The surface this nanobody covers is mostly small and greasy: a helix rich in alanine, whose short side chains leave shallow ground for a binder to press against. A tryptophan sits at one edge, and acidic and basic residues are scattered around the rim, so a binder here has to combine close packing with well-placed charge. The target is a DUF2917 domain-containing protein from an unclassified member of the Chloroflexota. Every structure and every effect on binding described here is computed, read from a structure prediction model's scoring of the interface, and none has been measured.

Target sequence: MASQRFAIRVGARSGPLLRIIYGVRSENAWVDLGEPPDGELIVSFGRTRFVTRVGNIGRWRIEGPWRWITAIGIRMSIRHGDVSFDGSHHGGVRLDFRTPVRWSIFRVPAIYVSADDLDGLAAALAARGVTGEDARRGSA
Starting nanobody: QVQLQESGGGLVQAGGSLRLSCAASGSIANVKAMTWYRQAPGKQREWVATMTSSGRTYYASSVEGRFTLSRDNAKNTVYLQMNSLKPEDTAVYYCNLFQRYRAYWGQGTQVTVSS

Backbone model:
């Protein structure tokens, strides 16, 4: 199946901690985006994998950078039930699902991935017909 | 609204070369990503290559080393140079430009590689 892979950015300061806790390295932190109708979204983040169909992606939203949180010294995942695959505070892409994805004992309605190339991932989603928006601070 | 027109397709023998062009009706200087896809009859659409606004290029493994993306902002055109063509490269090639939150598609150009 044809797919396109996007690296998840792992920051220099966060990398050692992510490696110890999640086993994250550059070679196992990525997003694969298949072609509809049968293509899969596959997120790898160290020892963790998340899988759903590309057709289950309802919307995308580019978010960040997380300036306000950094300015007050608090780093939070603010989405209860949402799952973040976040290796860097530069920003990421939120994906809202049409149907919550079963992941272990959880039902996950959305994920956030800190892809290195935010525009590239958004472009690939748009090419597959997924609507979205660029909500980055200072984006024009 | 951006309109795209591909050209440069045709029939070529294996080992040959073609250069595809994707002419945009407006400026491509601010385009976030420029992508080529291809689709052979009866197959799913396949990603071929992407150039981002920074100028970085990415290629599918099946074409890496043989295909090269480039652009000419003055002509509002994106090029795909295809060398060492194989029968497996036979497909309709589609240009895609991503500008902020919207993607634009061309109509496609047929590339046929005979053995």
């Amino acid at each position: 199946m044809a797919s396109q892979r996007f690296a998840i950015r792992v920051g220099a300061r966060s990398g050692p901690l992510l490696r110890i806790i999640y086993g994250v390295r550059s070679e196992n932190a990525w997003v694969d985006l298949g072609e509809p109708p049968d293509g899969e979204l596959i997120v790898s983040f160290g020892r963790t994998r998340f899988v759903t169909r590309v057709g289950n992606i309802g919307r995308w939203r580019i978010e960040g950078p997380w300036r306000w949180i950094t300015a007050i010294g608090i780093r939070m995942s603010i989405r209860h039930g949402d799952v973040s695959f976040d290796g860097s505070h530069h920003g990421g892409v939120r994906l809202d699902f049409r149907t919550p994805v079963r992941w272990s004992i959880f039902r996950v309605p959305a994920i956030y991935v800190s892809a290195d190339d935010l525009d590239g991932l958004a472009a690939a989603l748009a090419a597959r017909g997924v609507t979205g928006e660029d909500a980055r601070r200072g984006s024009a | 609204q951006v309109q795209l027109q591909e050209s440069g397709g045709g029939l070529v023998q294996a080992g040959g070369s073609l250069r595809l062009s994707c002419a945009a009706s407006g400026s491509i200087a601010n385009v976030k990503a420029m992508t080529w896809y291809r689709q052979a009859p009866g197959k799913q659409r396949e990603w071929v290559a992407t150039m981002t606004s920074s100028g970085r290029t990415y290629y599918a493994s099946s074409v890496e080393g043989r295909f090269t993306l480039s652009r000419d902002n003055a002509k509002n055109t994106v090029y795909l140079q295809m060398n060492s063509l194989k029968p497996e490269d036979t497909a309709v090639y589609y240009c895609n430009l991503f500008q902020r939150y919207r993607a634009y598609w061309g109509q496609g150009t047929q590339v046929t590689v005979s053995s």

Numbers run sequentially along each chain, so the nanobody's do not follow a standard antibody scheme. In the starting model, binder F98, in CDR3, packs against target W60, A122, A123 and A126. Nearby, binder A103 rests on target A126, while binder Y37 and W105 lie against target A127. Charge frames this core: binder R45 forms a salt bridge with target E35, and binder R56, in CDR2, forms one with target D116. Binder K32, in CDR1, packs on target D119 but also sits near target R136, which carries the same charge. Binder W47 covers target Q4, and binder R100 reaches the backbone of target A140 with a hydrogen bond.

The first mutant is F98T/Y101F, with both substitutions in CDR3. Predicted binding is far weaker, so the parent sequence stays as it is. F98 fills the space between target W60 and the alanines, while Y101 only grazes W60, G132 and E133. With both changed, the model no longer settles on one way of docking, which leaves no new contacts to compare. A likely reason is that threonine is too small and too polar to replace the phenylalanine ring.

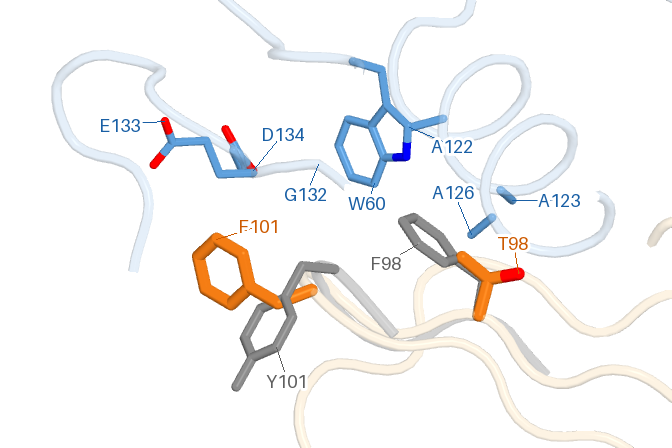
F98T/Y101F laid onto the parent's pose, with the old side chains in gray, the new ones in orange and target residues including W60, A122, A123 and A126 in blue. Dashes in these pictures mark polar contacts in a single prediction; only those that persist from model to model count as bonds in the text.

R100Y/R102K changes two arginines in the same loop. Predicted affinity increases, and this mutant becomes the new parent sequence. R100 gives up its packing and hydrogen bond at target A140, and Y100 finds no lasting partner; position 102 has none before or after. The gain appears next door, where the unchanged binder Y101 now packs on target W60 and D134 and hydrogen-bonds to D134. Those new contacts may outweigh the lost one, though the two substitutions can't be separated.

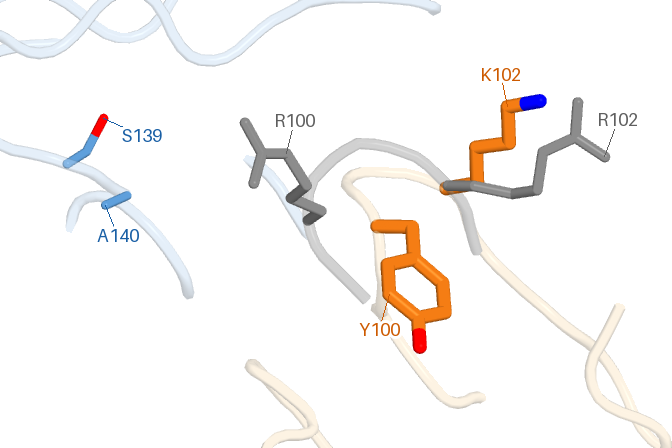
R100Y/R102K, with target S139 and A140 drawn.

F98I/Y101F returns to the phenylalanine pocket. The mutant is far inferior by the score, and the parent sequence is kept. In the parent, F98 packs on target W60, A122, A123 and A126, and Y101 holds W60 and D134. The mutant has no reliable docked arrangement. Isoleucine is greasy but not aromatic, and F101 lacks the hydroxyl that tyrosine needs for its hydrogen bond, so either change could plausibly do harm.

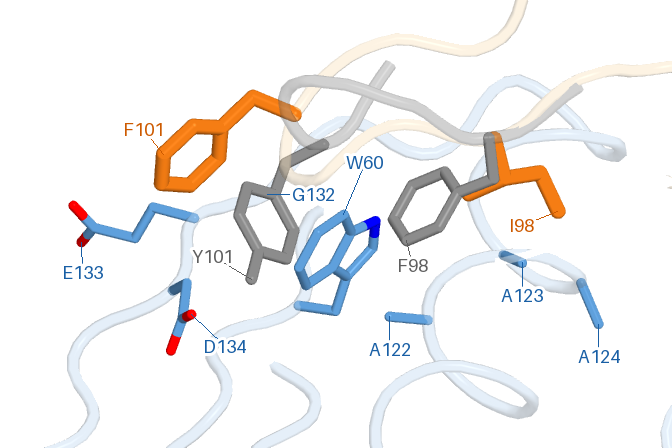
F98I/Y101F laid onto the parent's pose, with target residues including W60, A122, A123 and D134.

A33N/Y101K pairs a CDR1 position with a CDR3 one. The modelled interface deteriorates badly, and the parent sequence does not change. A33 makes only slight contact with target A123, whereas Y101 packs on W60 and D134. The prediction gives no dependable placement for N33 or K101. Charge alone does not explain this, since a lysine near the acidic D134 might have been expected to do well; the loss of tyrosine's ring beside W60 is one possible cause.

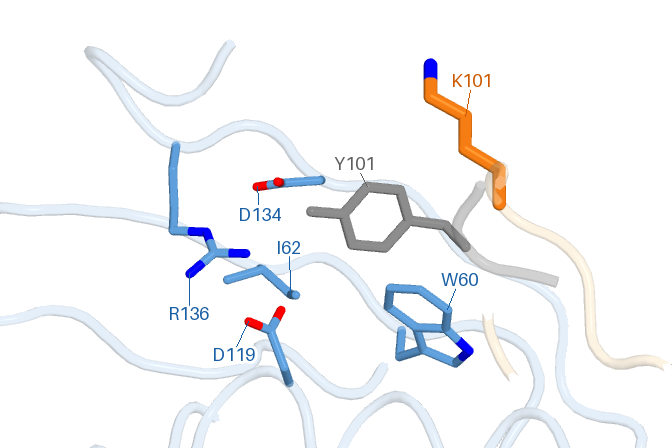
Y101K laid onto the parent's pose, with target W60, I62, D119, D134 and R136.

F98L/Y101V puts two aliphatic side chains in place of two aromatic ones. Predicted binding is much weaker, and the parent sequence carries on. This time the docked arrangement survives, so the contacts can be compared. L98 still packs on target A122 and A123 but loses W60 and A126. V101 packs on W60, G132 and E133 but gives up D134. Binder K32 gains a salt bridge with D134 and binder Y58 packs on D117, yet neither rescues the score. Leucine's smaller reach compared with phenylalanine may be part of the cost.

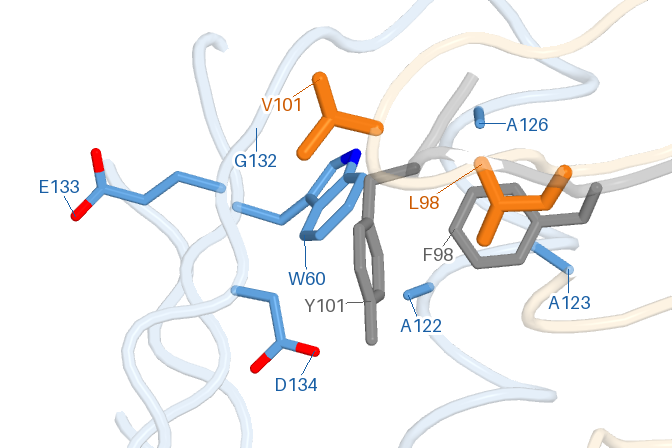
F98L/Y101V, with target residues including W60, A122, A123, A126 and D134.

A33L/F98V enlarges one side chain and shrinks another. The mutant is far inferior to the parent sequence, which remains in place. A33 lies lightly against target A123, and F98 provides the broad packing on W60 and the alanines. Neither new residue can be placed with any certainty. Valine probably fills too little of the space that phenylalanine occupies, while the bulkier leucine at 33 may crowd the helix.

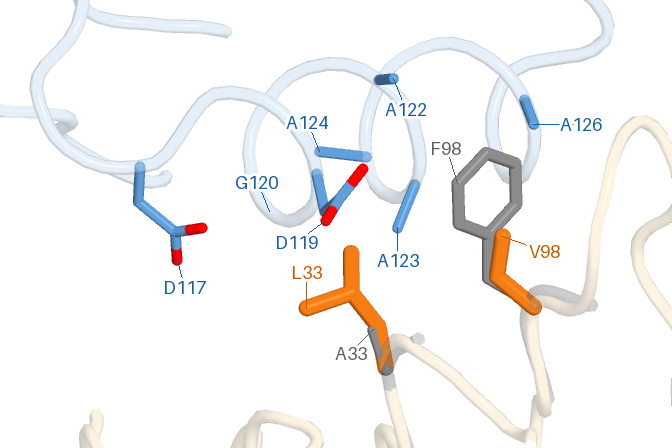
A33L/F98V laid onto the parent's pose, with target residues including D119, A122, A123 and A126.

K32Y/Y101E alters charge at two positions. Predicted affinity falls steeply, and the parent sequence is retained. K32 packs on target D119, and Y101 packs on W60 and D134 with a hydrogen bond to the latter. After the change, the model offers no trustworthy binding mode. An acidic E101 would face the acidic D134, so repulsion is a reasonable suspect, but the removal of K32 beside D119 could matter too.

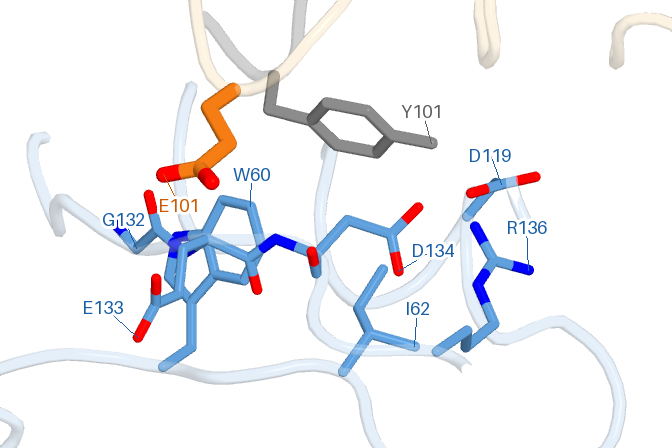
Y101E laid onto the parent's pose, with target residues including W60, D119, D134 and R136.

V31I/A103D joins a mild change in CDR1 to a drastic one in CDR3. The modelled interface is very much worse, and the parent sequence holds. V31 has no lasting contact with the target, while A103 packs on A126. No convincing docked state remains for the mutant. The simplest inference is that D103 brings a charge into a greasy contact, where it would be costly to bury.

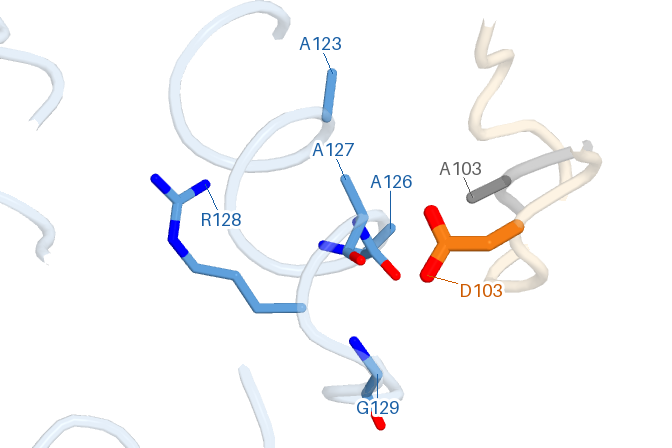
A103D laid onto the parent's pose, with target residues including A123, A126, A127 and R128.

T52V/Y101G makes a greasier CDR2 and removes a whole side chain from CDR3. Predicted binding is improved, and this mutant becomes the parent sequence. V52 lightly touches target D117, as T52 does, and also G120. G101 keeps only faint contact with W60, A126 and G132, giving up tyrosine's packing and its hydrogen bond to D134. Binder Y58, itself unchanged, now packs on D117. The contacts do not clearly account for the gain, since more seems to be lost than won.

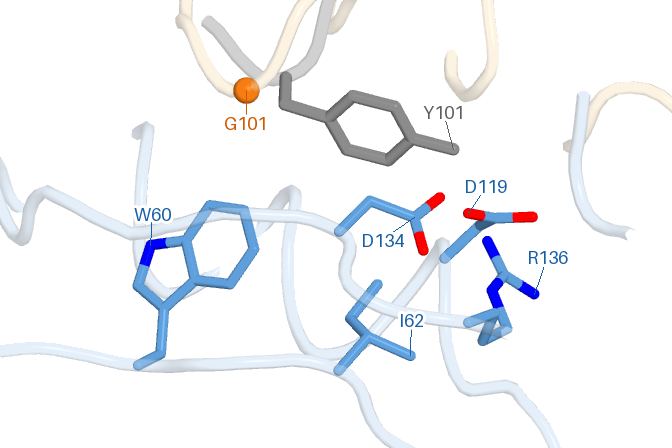
Y101G, with target W60, I62, D119, D134 and R136.

G101P/K102H works on the same stretch of loop. Predicted binding is essentially unchanged, and the parent sequence is kept. P101 touches W60, A126 and G132 as faintly as G101 does, and H102 loses K102's slight contact with A126. Elsewhere, binder Y100 now packs on target W60 and I62, binder E46 packs on A2, and K32 is no longer close to the like-charged R136. These look like benefits, yet the score does not reward them.

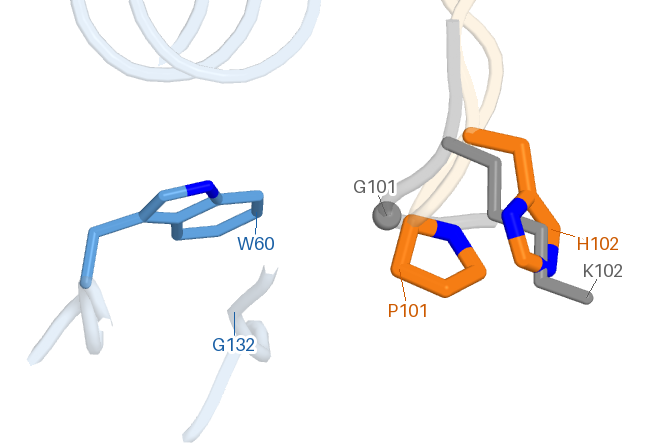
G101P/K102H, with target W60 and G132.

R56D/G101H reverses a charge in CDR2 and adds a ring in CDR3. Predicted binding is drastically reduced, and the parent sequence stands. R56 forms the salt bridge with target D116, while G101 only brushes W60, A126 and G132. The model loses its hold on the docking altogether. D56 would set one acid against another, which probably turns attraction into repulsion, although H101 may also contribute.

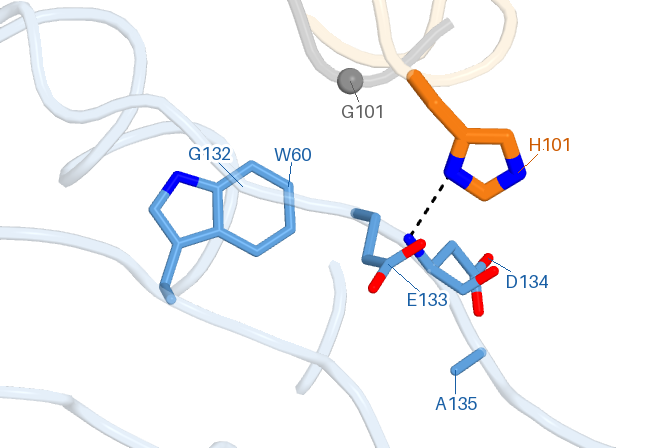
G101H, with target residues including W60, G132, E133 and D134.

F98Y/A103F keeps a ring at 98 and adds one at 103. The mutant scores far below the parent sequence, which is not replaced. F98 packs on W60, A122, A123 and A126, and A103 packs on A126. For the pair of new side chains there is no well-defined placement. Y98 is still aromatic but carries a polar hydroxyl into a greasy spot, and F103 is much larger than alanine; either could upset the fit.

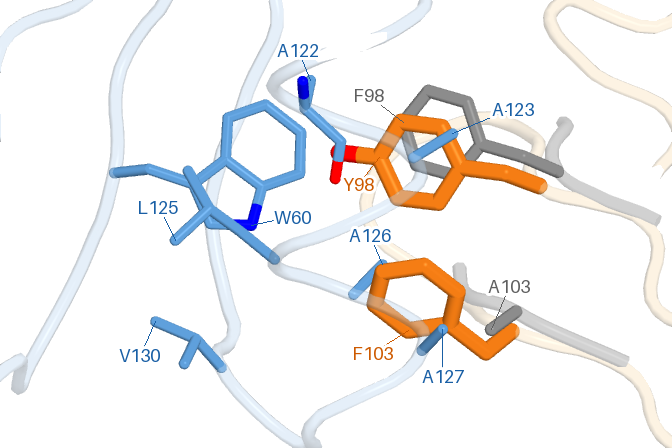
F98Y/A103F laid onto the parent's pose, with target residues including W60, A122, A123 and A126.

Y58R/G101P combines a CDR2 change with the proline seen earlier. Predicted affinity is about level with that of the parent sequence, which continues. Y58 packs on target D117; R58 instead hydrogen-bonds to the backbone of target R5. P101 again makes only faint contact, and binder Y100 again packs on W60 and I62, this time with a hydrogen bond to D119. K32 also moves out of R136's neighbourhood. One set of contacts seems to be traded for another of similar worth.

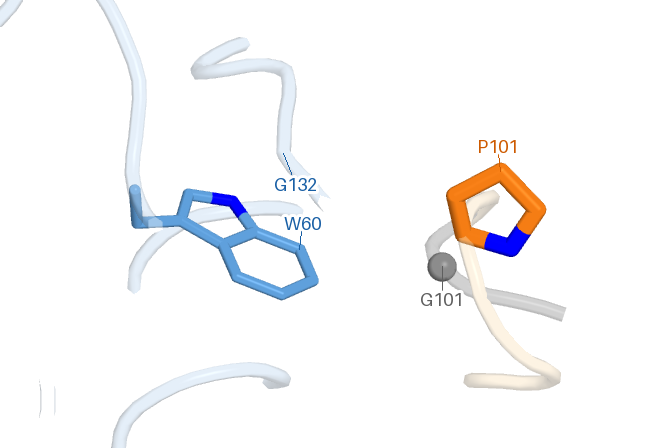
G101P, with target W60 and G132.

Y58R/A103Y keeps that arginine and places a large ring at 103. Predicted binding collapses, and the parent sequence is unaltered. Y58 packs on D117 and A103 on A126, but the mutant yields no docking the model stands behind. Since R58 is tolerated alongside P101, suspicion falls on Y103, which is probably too bulky for the close approach to A126.

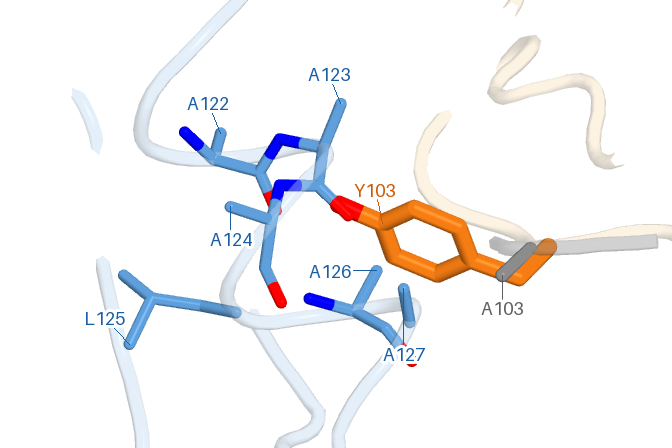
A103Y laid onto the parent's pose, with target residues including A122, A123, A126 and A127.

G101Y/A103T restores the earlier tyrosine at 101 and adds a small polar residue at 103. The mutant is greatly inferior by the score, so the parent sequence stays. G101 has only its faint contacts to lose, while A103 packs on A126. Again no arrangement can be relied on. An earlier parent carried Y101 without trouble, so T103, larger and more polar than alanine, is the likelier culprit, though not a proven one.

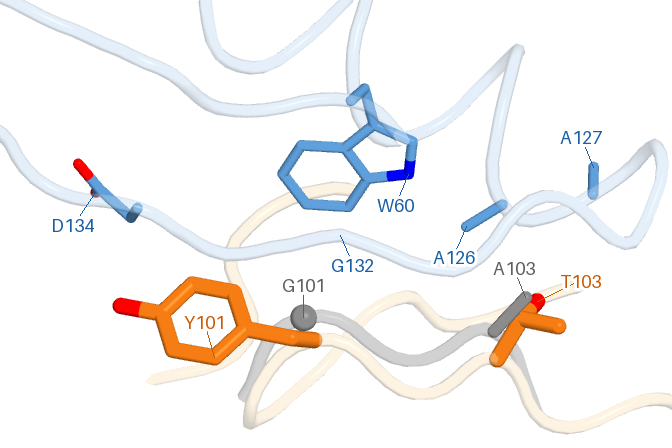
G101Y/A103T, with target W60, A126, A127, G132 and D134.

F98I/G101A trims the key ring and adds one methyl group at 101. The modelled interface deteriorates severely, and the parent sequence is kept. F98 supplies the packing on W60 and the three alanines; G101 adds little. The model cannot place the mutant dependably. The loss of the aromatic ring is the more plausible cause, because A101 is such a small change.

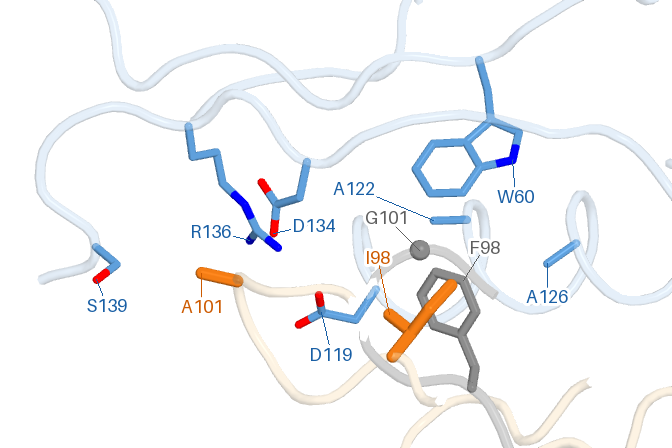
F98I/G101A, with target residues including W60, A122, A126 and D134.

R56F/A103S removes a charge from CDR2 and adds a hydroxyl in CDR3. Predicted binding is far weaker, and the parent sequence is not displaced. S103 still packs on A126 as A103 does, but F56 has no lasting contact where R56 pairs with D116. Binder R45 also moves away from the like-charged target R128, which does not compensate. The missing salt bridge is the clearest loss, though serine's share remains unknown.

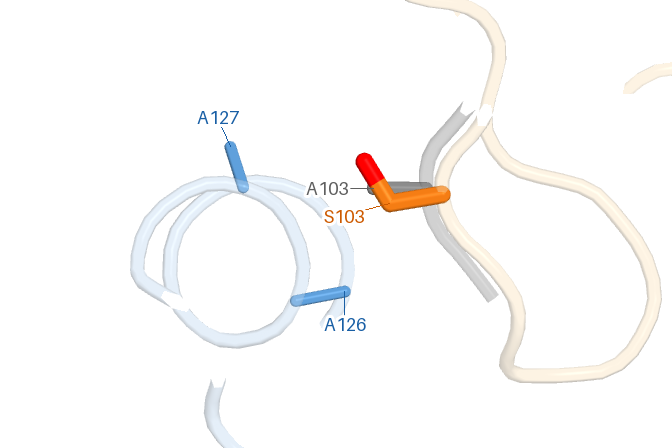
A103S, with target A126 and A127.

The best design overall is therefore the T52V/Y101G mutant, which also carries R100Y/R102K. It differs from the starting nanobody at these four positions, and its predicted binding is far stronger.

Final nanobody: QVQLQESGGGLVQAGGSLRLSCAASGSIANVKAMTWYRQAPGKQREWVATMVSSGRTYYASSVEGRFTLSRDNAKNTVYLQMNSLKPEDTAVYYCNLFQYGKAYWGQGTQVTVSS

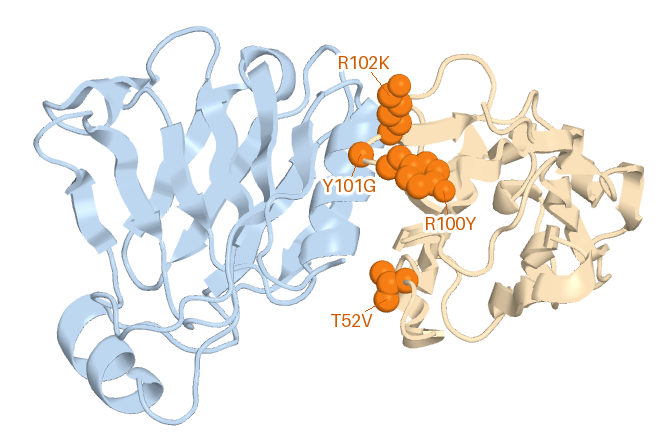
The whole final complex, with the target in pale blue, the binder in pale orange and the side chains that differ from the start shown as orange spheres.

What the predictions favor for this target is a compact greasy core held in place by charge. At the center is binder F98, against target W60, A122, A123 and A126. Threonine, isoleucine, leucine, valine and tyrosine all score far worse there, always alongside a second substitution, so the safest reading is to keep phenylalanine. Binder A103 calls for a very small, nonpolar side chain against A126: mutants with aspartate, phenylalanine, tyrosine, threonine or serine all fail, again in pairs, and the case against serine is the least certain.

At position 56, a positive charge suits target D116; both mutants that lose it fall far behind. Binder R45, opposite E35, plays a similar part in the models but is never varied, and neither are Y37 and W105 against A127, or W47 against Q4. It seems prudent to leave them alone. K32 fits beside acidic D119, though its closeness to R136 is a drawback, and its one replacement is tested only together with Y101E.

The tip of CDR3 has more freedom. Tyrosine at 100 and lysine at 102 arrive together in an improved design, as do valine at 52 and glycine at 101, so credit within each pair stays open. Proline at 101 and arginine at 58 appear in mutants that hold level. The things to avoid are shrinking the ring at 98, adding bulk or charge at 103, and placing an acid near D116 or, probably, D134.